# Reading a minibinder interface, edit by edit

The target is a bacterial protein containing a cyclic nucleotide-binding domain. The binder is a 65-residue minibinder with two main helices joined by a loop.

Target sequence: MSLESDIKLLGTVSMLSDFTEDKLRLLAFSAENRDFRDGQRLYSAGDRADCAHVVASGEVALFPPGNAEVASEVVGRGALLGGLALIVDGDRTMTAVARGRVETILIRRPLFRRMLDEFPEIAAGLHRRLSANVRDTTSRLMTVRDRLDRLGS

Starting binder: MKSKRKKLIKNFLEEFVKELKEILDNEPPTSESVIKLFKRYYKVQKKYKNPLEKYAKELLEELEE

Predicted structure:
Amino acid sequence: MSLESDIKLLGTVSMLSDFTEDKLRLLAFSAENRDFRDGQRLYSAGDRADCAHVVASGEVALFPPGNAEVASEVVGRGALLGGLALIVDGDRTMTAVARGRVETILIRRPLFRRMLDEFPEIAAGLHRRLSANVRDTTSRLMTVRDRLDRLGS
Amino acid sequence: MKSKRKKLIKNFLEEFVKELKEILDNEPPTSESVIKLFKRYYKVQKKYKNPLEKYAKELLEELEE
């Protein structure tokens, strides 16, 4: 809706935690606003993913491939849909459908990549978070492995 | 069954460490290294996600007893 409202909303998204307010302002200014009617698809499973959506208003239902009848999840304001698409090439794994009127902030991968290039502190923050996740995942897997060894054969 | 679970977790741990530790230890935190880390993290996660999620739930329930 407004730029100030978009900046505040983007500030609640965990993936954007290392963005200072002036970086969030630049992102909000450069991003696109999208509007969806009830039942309109934001994207379909199998589509090439090159952008993410932050839900600004309304609800979005997510459907796994092969099941268009039962949503696996419904998300609202502040949800980041397809955040991995900002960094990694790939296909959509879910179909996203608007429930009622939905507004989103659309962030394209080239824009996000440019922010990473221009602002090293953002890249450093993401690197730090991923490092922590890798260490945590490794620790959890070692615990599981050790317990499996004690349970035997 | 149990042997298959153990091998899957071992392979995931070895691949996860191999694919990611080299970048984490040897590359500075730049946009390029972050993109590389995410690509490798996603590649390993995609390969193992569904079977590991299933086995992780079963193992956690067993341990939570």
């Amino acid at each position: 809706m407004s730029l100030e409202s978009d900046i505040k909303l983007l500030g609640t998204v965990s993936m954007l935690s290392d963005f200072t307010e002036d970086k969030l302002r630049l992102l909000a200014f450069s991003a696109e606003n999208r509007d969806f009617r009830d039942g309109q698809r934001l994207y379909s499973a199998g589509d090439r993913a090159d952008c993410a959506h932050v839900v600004a208003s309304g609800e979005v239902a997510l459907f796994p491939p092969g099941n268009a009848e039962v949503a696996s999840e419904v998300v609202g304001r502040g949800a980041l849909l397809g955040g991995l698409a900002l960094i990694v090439d790939g296909d959509r794994t879910m179909t996203a459908v608007a429930r009622g009127r939905v507004e989103t902030i659309l962030i394209r991968r080239p824009l996000f990549r440019r922010m990473l290039d221009e602002f090293p502190e953002i890249a450093a923050g993401l690197h730090r978070r991923l490092s922590a996740n890798v260490r945590d995942t490794t620790s959890r897997l070692m615990t599981v492995r050790d317990r499996l060894d004690r349970l035997g054969s | 069954m149990k042997s298959k679970r153990k091998k899957l977790i071992k392979n995931f741990l070895e691949e996860f460490v191999k694919e990611l530790k080299e970048i984490l230890d040897n590359e500075p935190p730049t946009s390029e290294s972050v993109i590389k880390l995410f690509k490798r993290y996603y590649k390993v996660q995609k390969k193992y996600k569904n079977p590991l999620e299933k086995y992780a739930k079963e193992l956690l329930e067993e341990l939570e007893e």

The site is mostly helical. Target residues L84, I87, V88, L116 and L126 offer nonpolar surface at one end, and L130, V134, L141, V144 and L148 continue it toward the C-terminus. Polar residues such as D117, H127, T137, R145 and D149 lie alongside. All structures here are predictions, and every effect on binding is computed from them rather than measured.

Each variant is made from the best design so far and compared with it. Edits always refer to the binder.

## 1. S31A

S31A leaves the modelled interface about as good as before. Binder S31, early in helix 2, rests against target L116 and D117 and hydrogen-bonds to D117. Alanine keeps the packing but has no hydroxyl to make the bond, which suggests that the bond contributes little. The starting design stays in place.

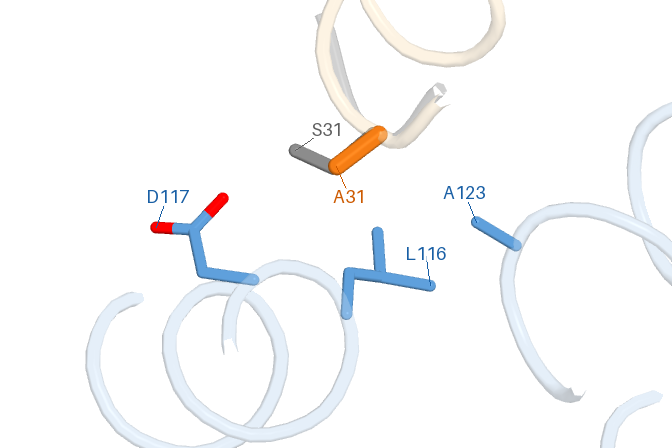
S31A is shown near target L116, D117 and A123, with the old side chain gray, the new one orange and target residues blue, as in all close-ups. Each close-up shows one of several predicted models, with close polar atoms joined by dashes; the description keeps to bonds found in a majority of the models.

## 2. F16L, E32K, K39E

With F16L, E32K and K39E, the variant is about as likely to bind, by the model. In helix 1, the smaller L16 retains target V134 but loses T137, which binder F12 now touches. In helix 2, position 32 has no lasting target contact with either charge, and E39 lies against target V88 just as lysine does. These edits are not kept.

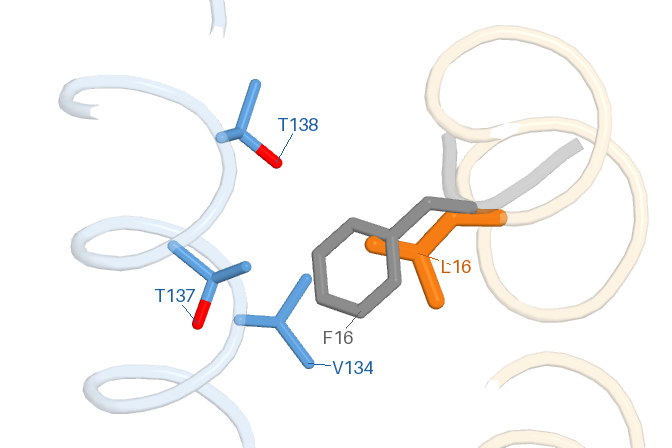
F16L is shown with target V134, T137 and T138.

## 3. K6Y, V34I, Y41W

Combining K6Y, V34I and Y41W gives an equally good predicted binder. In helix 1, Y6 keeps target L148 and trades S153 for R145 and D149. In helix 2, I34 meets the same A123, L126 and H127 as valine, while W41 keeps L130 and exchanges V134 for L84. Binder K2 also gains a salt bridge to target D149. The new contacts bring no net benefit, and the starting design remains.

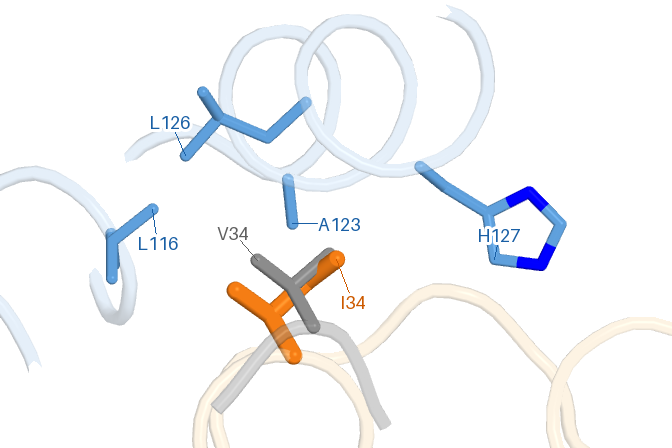
V34I is shown among target L116, A123, L126 and H127.

## 4. E62F

E62F makes a poorer predicted binder. E62, near the end of helix 2, has no steady contact with the target, yet with phenylalanine there the model cannot place the binder reliably. The contacts do not explain this. Replacing a helix-friendly charge with an aromatic ring might disturb the binder itself. The edit is dropped.

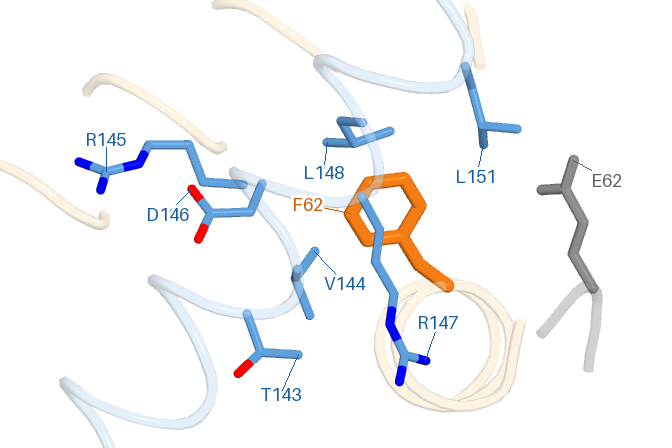
E62F, laid onto the earlier design's pose, is shown near target residues including V144, R147, L148 and L151.

## 5. L20R, L24E, K39F

The modelled interface deteriorates with L20R, L24E and K39F, and all are discarded. Binder L20 in helix 1 and L24 in the loop both cover target V134, with L24 also touching S131, while K39 meets V88. The variant has no dependable binding arrangement. Bringing charges up to a nonpolar valine is a plausible cost, but the bulky F39 could also be responsible.

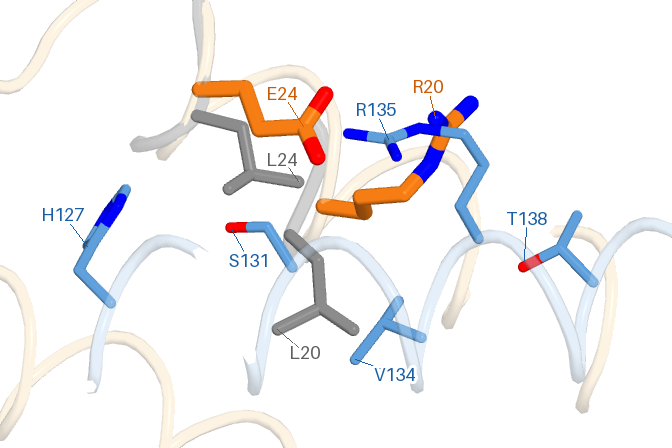
L20R and L24E are shown with target H127, S131, V134, R135 and T138.

## 6. K6F, V34R, L63Q

K6F, V34R and L63Q together make the binder less likely to bind, by the model. Beforehand, binder K6 meets target L148 and S153, V34 sits among A123, L126 and H127, and L63 only grazes R147. Afterward, the binder's placement is uncertain. A long, charged arginine seems ill suited to the largely nonpolar surroundings of position 34, though this variant cannot single it out. None of the edits is retained.

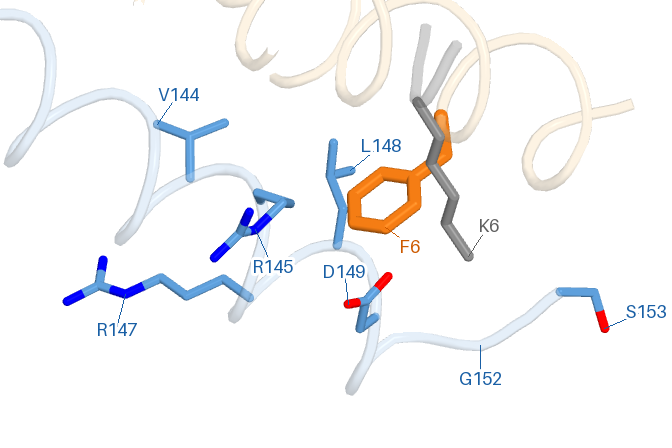
K6F, laid onto the earlier design's pose, is shown near target residues including R145, L148, D149 and S153.

## 7. V34I

On its own, V34I is neither a better nor a poorer predicted binder. Isoleucine preserves valine's contacts with target A123, L126 and H127 and reaches I87 as well. Elsewhere contacts come and go: binder L24 picks up target H127 as binder L37 loses it. There appears to be room for an extra carbon but little reward for it, so V34 stays.

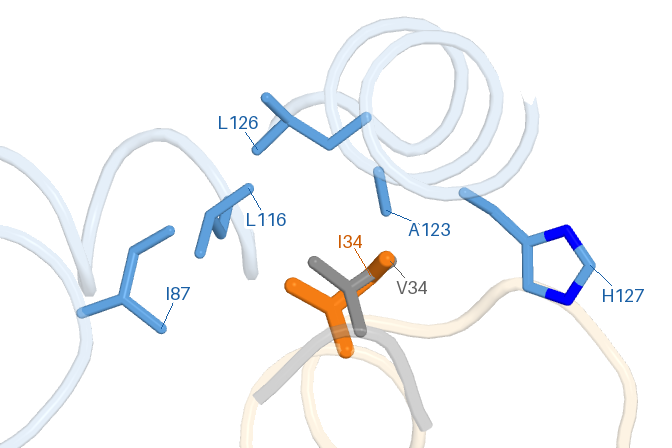
V34I is shown with target I87, L116, A123, L126 and H127.

## 8. K6Y

Tested alone, K6Y leaves the predicted likelihood of binding essentially unchanged. As in variant 3, the ring lies against target R145, L148 and D149, whereas lysine touches L148 and S153. Both side chains can offer a nonpolar surface to L148, which may be why they are interchangeable here. K6 is retained.

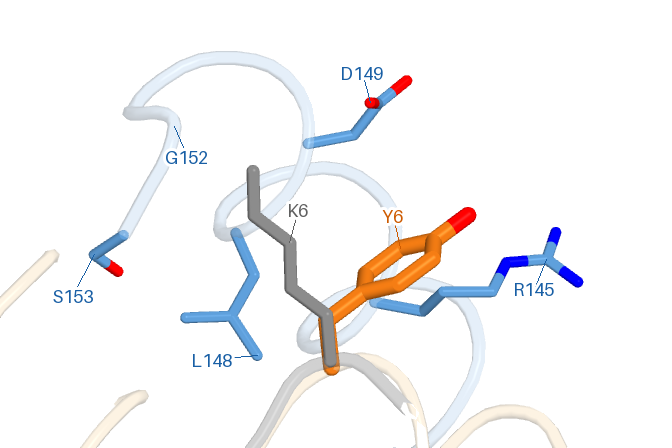
K6Y is shown beside target R145, L148, D149, G152 and S153.

## 9. V34M

V34M gives a poorer predicted binder. Valine's packing against target A123, L126 and H127 gives way to a complex that the model cannot settle on. Methionine is nonpolar too, but it is longer and more flexible, and lacks the branch near the backbone that valine and isoleucine share. Shape therefore seems to matter here as well as hydrophobicity. The edit is set aside.

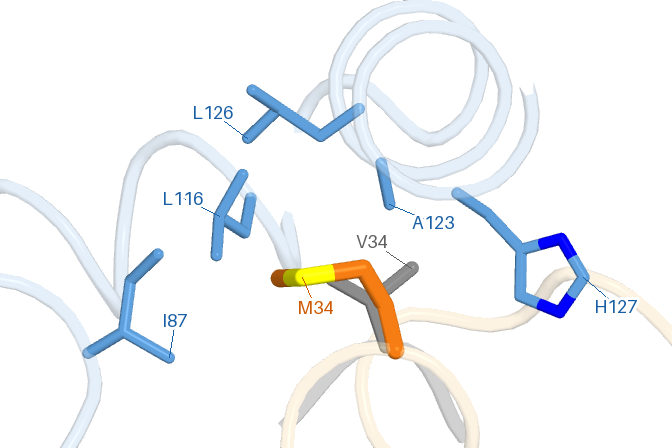
V34M is shown among target I87, L116, A123, L126 and H127.

## 10. L63D

With L63D, the modelled interface holds roughly level. Leucine, at the tail of helix 2, just brushes target R147, while aspartate packs against it and forms a salt bridge. The charges match, but a pair at the edge of an interface may gain little over interacting with water. The starting design is still the best design so far.

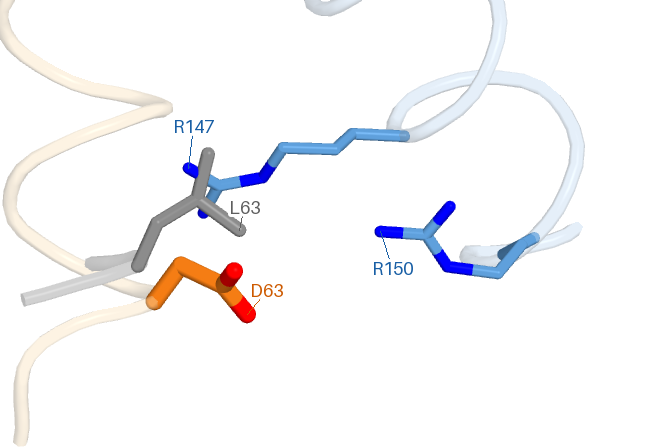
L63D is shown near target R147 and R150.

## 11. K39V

K39V makes the binder far more likely to bind, by the model. Lysine lies against target V88, whereas the shorter valine hardly reaches it, and the binder shifts on the target. The gains appear in helix 1: binder K10 forms a salt bridge with target D149, L13 meets V144, and E14 packs against R145. Contacts from binder K6 to S153, F12 to L141 and L13 to T138 disappear.

A compact residue at 39 may let the whole binder seat itself better. Simply removing the positive charge seems insufficient, since the variants containing E39 or F39 bring no gain, although both carry other edits. K39V is carried forward, and later variants start from this shifted pose.

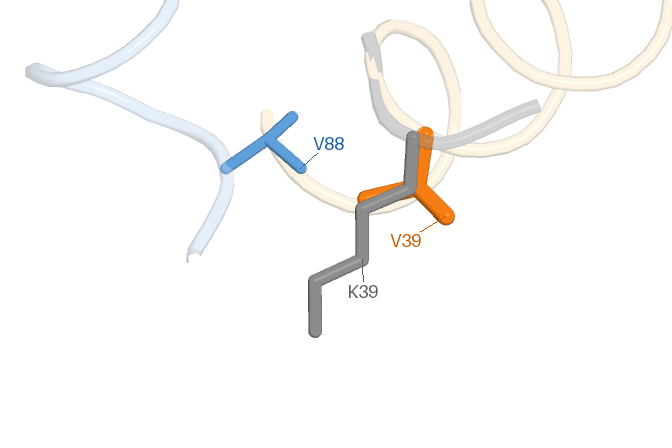
K39V is shown next to target V88.

## 12. I9M, L20I, E64Q

The modelled interface deteriorates sharply with I9M, L20I and E64Q. In the best design so far, binder I9 rests on target L148, L20 covers V134, T137 and T138, and E64 has no regular partner. The variant yields no trustworthy pose. Both helix 1 edits preserve nonpolar character while changing shape, which may spoil a close fit, but the cause is not isolated. The edits are dropped.

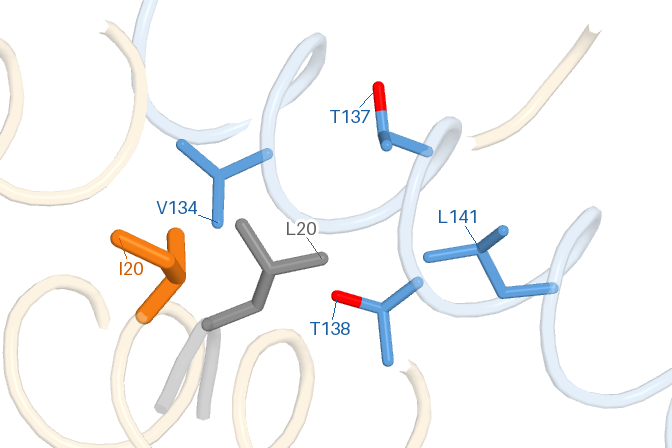
L20I, laid onto the earlier design's pose, is shown with target V134, T137, T138 and L141.

## 13. L24K, F38Y, Y41E

L24K, F38Y and Y41E produce a comparable predicted binder. Loop residue 24 gives up target S131, V134 and R135. In helix 2, E41 retains L130 but loses N133, V134 and tyrosine's hydrogen bond to T137. Meanwhile, Y38 keeps phenylalanine's packing on I87 and L130, adds L126 and hydrogen-bonds to its backbone. This gain may offset the losses, or the lost contacts may matter little. The K39V design stays.

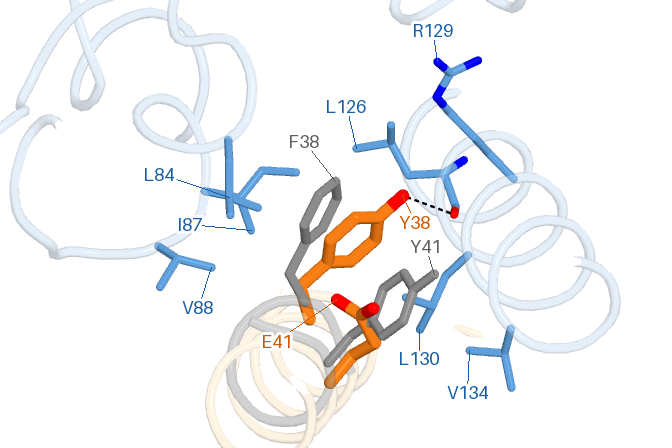
F38Y and Y41E are shown among target residues including I87, L126, L130 and V134.

## 14. E14A

E14A is a much poorer predicted binder. Binder E14 in helix 1 packs against target R145, a contact that appeared with K39V, and with alanine the model no longer finds a convincing complex. Alanine favors helices, so the loss of glutamate's reach or its negative charge near the arginine is a likelier explanation than a broken helix. E14 is retained.

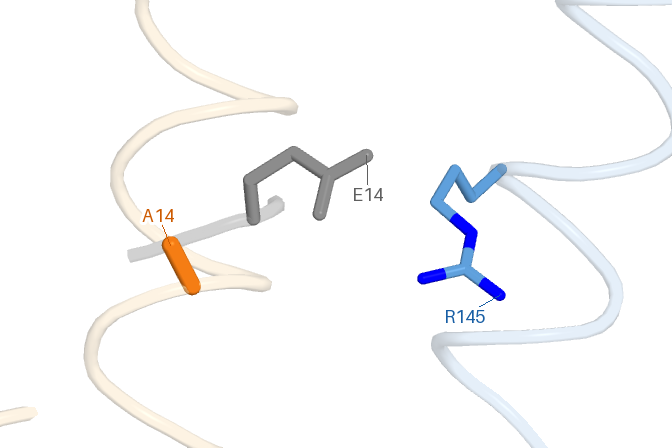
E14A, laid onto the earlier design's pose, is shown beside target R145.

## 15. L13A, V34T, F38I

Together, L13A, V34T and F38I leave the binder much less likely to bind, by the model. Binder L13 had covered target L141, V144 and R145, V34 had met L126 and H127, and F38 had rested on I87 and L130. No reliable placement remains. The edits shrink nonpolar side chains or introduce a hydroxyl, probably weakening the packing of both helices, though their separate effects are unknown. None is kept.

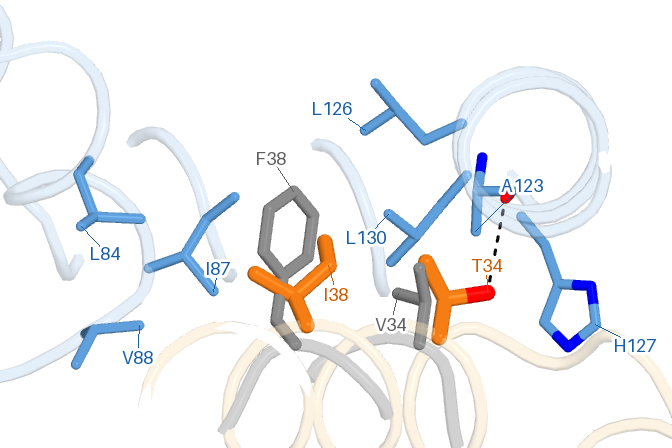
V34T and F38I are shown with target residues including I87, L126, H127 and L130.

## 16. V17M, Y41F, L63V

With V17M, Y41F and L63V, the modelled interface deteriorates severely. Before the edits, binder V17 in helix 1 meets target L141 and M142, Y41 lies along L130, N133 and V134 and hydrogen-bonds to T137, and L63 skims L151. The variant's pose is unresolved. Phenylalanine cannot make that bond, but variant 13 loses it too without an overall penalty. Crowding by M17 is another possibility. The edits are discarded.

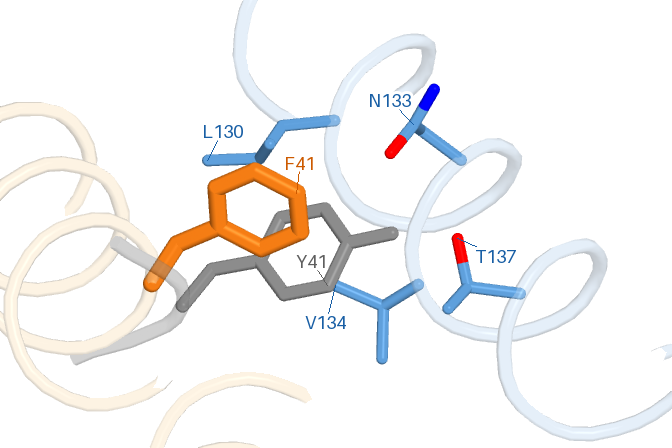
Y41F is shown with target L130, N133, V134 and T137.

## 17. F16W

F16W makes a far poorer predicted binder. Phenylalanine touches target L141, while tryptophan extends across V134, T137, T138 and L141 and hydrogen-bonds to T138. However, the binder shifts. Despite gains elsewhere, including a salt bridge from binder K6 to target D149, binder L13 loses V144, E14 loses R145 and V17 loses L141. The larger ring seems to win local contacts by pushing helix 1 out of a better position. F16 stays.

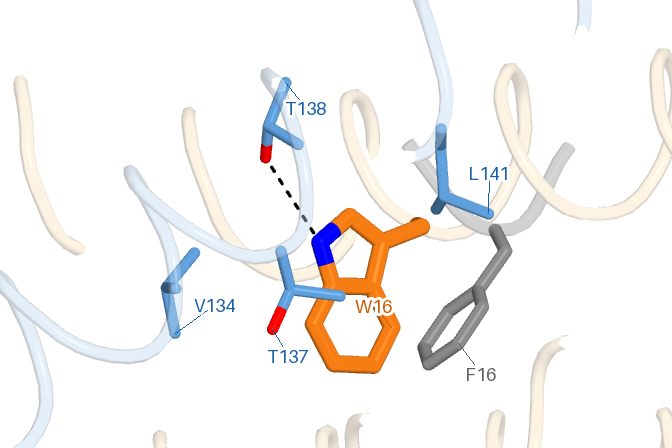
F16W is shown with target V134, T137, T138 and L141, with the old binder laid onto the new pose.

## 18. A56V, L60E, E64D

The modelled interface improves with A56V, L60E and E64D. All lie late in helix 2, and none holds a steady target contact before or after, so the contacts cannot account for the result. The edits may act through the binder's own packing or surface charge, but none can be credited individually. All are carried forward.

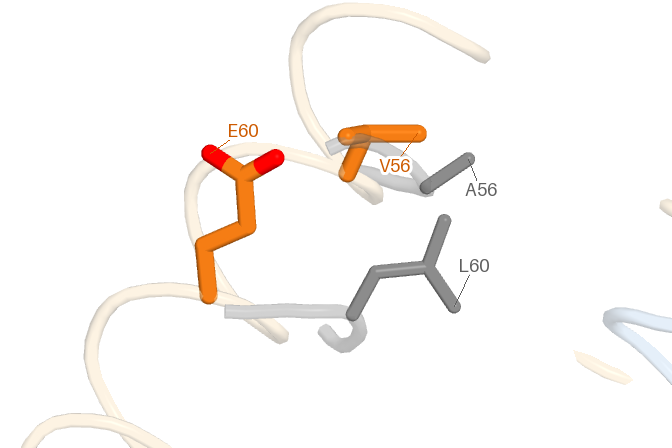
L60E and A56V are shown with the old binder laid onto the new pose and no target residue close enough to draw.

## What this target wants from a binder

The best design overall carries K39V, A56V, L60E and E64D. It is a far better predicted binder than the starting design, and its interface is modelled with confidence.

Final binder: MKSKRKKLIKNFLEEFVKELKEILDNEPPTSESVIKLFVRYYKVQKKYKNPLEKYVKELEEELDE

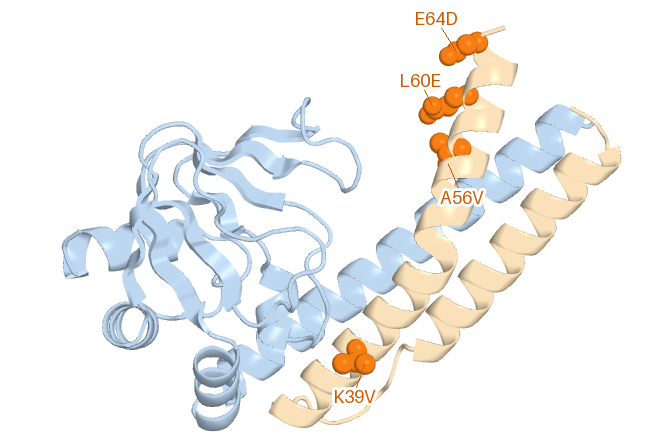
The final complex is shown with the target pale blue, the binder pale orange and the side chains that differ from the start as orange spheres.

The predictions favor well-fitted nonpolar side chains on both helices. In helix 1, binder I9, L13, F16, V17 and L20 follow the target from L148 back to V134. In helix 2, V34, I35, L37 and F38 cover target I87, L126, H127 and L130. Position 34 suits valine or isoleucine, and position 38 is best left aromatic. Several of these residues were edited only in groups or not at all, so their individual importance is uncertain.

The clearest preferences are for compact valine at 39, beside target V88, and glutamate over alanine at 14, against target R145. Binder K10 supplies a complementary charge for target D149. Positions 6, 31 and 63 accept some substitutions, and neither the hydrogen bond to target D117 nor a salt bridge to R147 appears decisive in the starting pose.

The predictions argue against methionine at 34, tryptophan at 16 and phenylalanine at 62, and more tentatively against shrinking or charging the central nonpolar residues. They favor side chains that let both helices sit well on the target, even when a larger one would make more contacts of its own.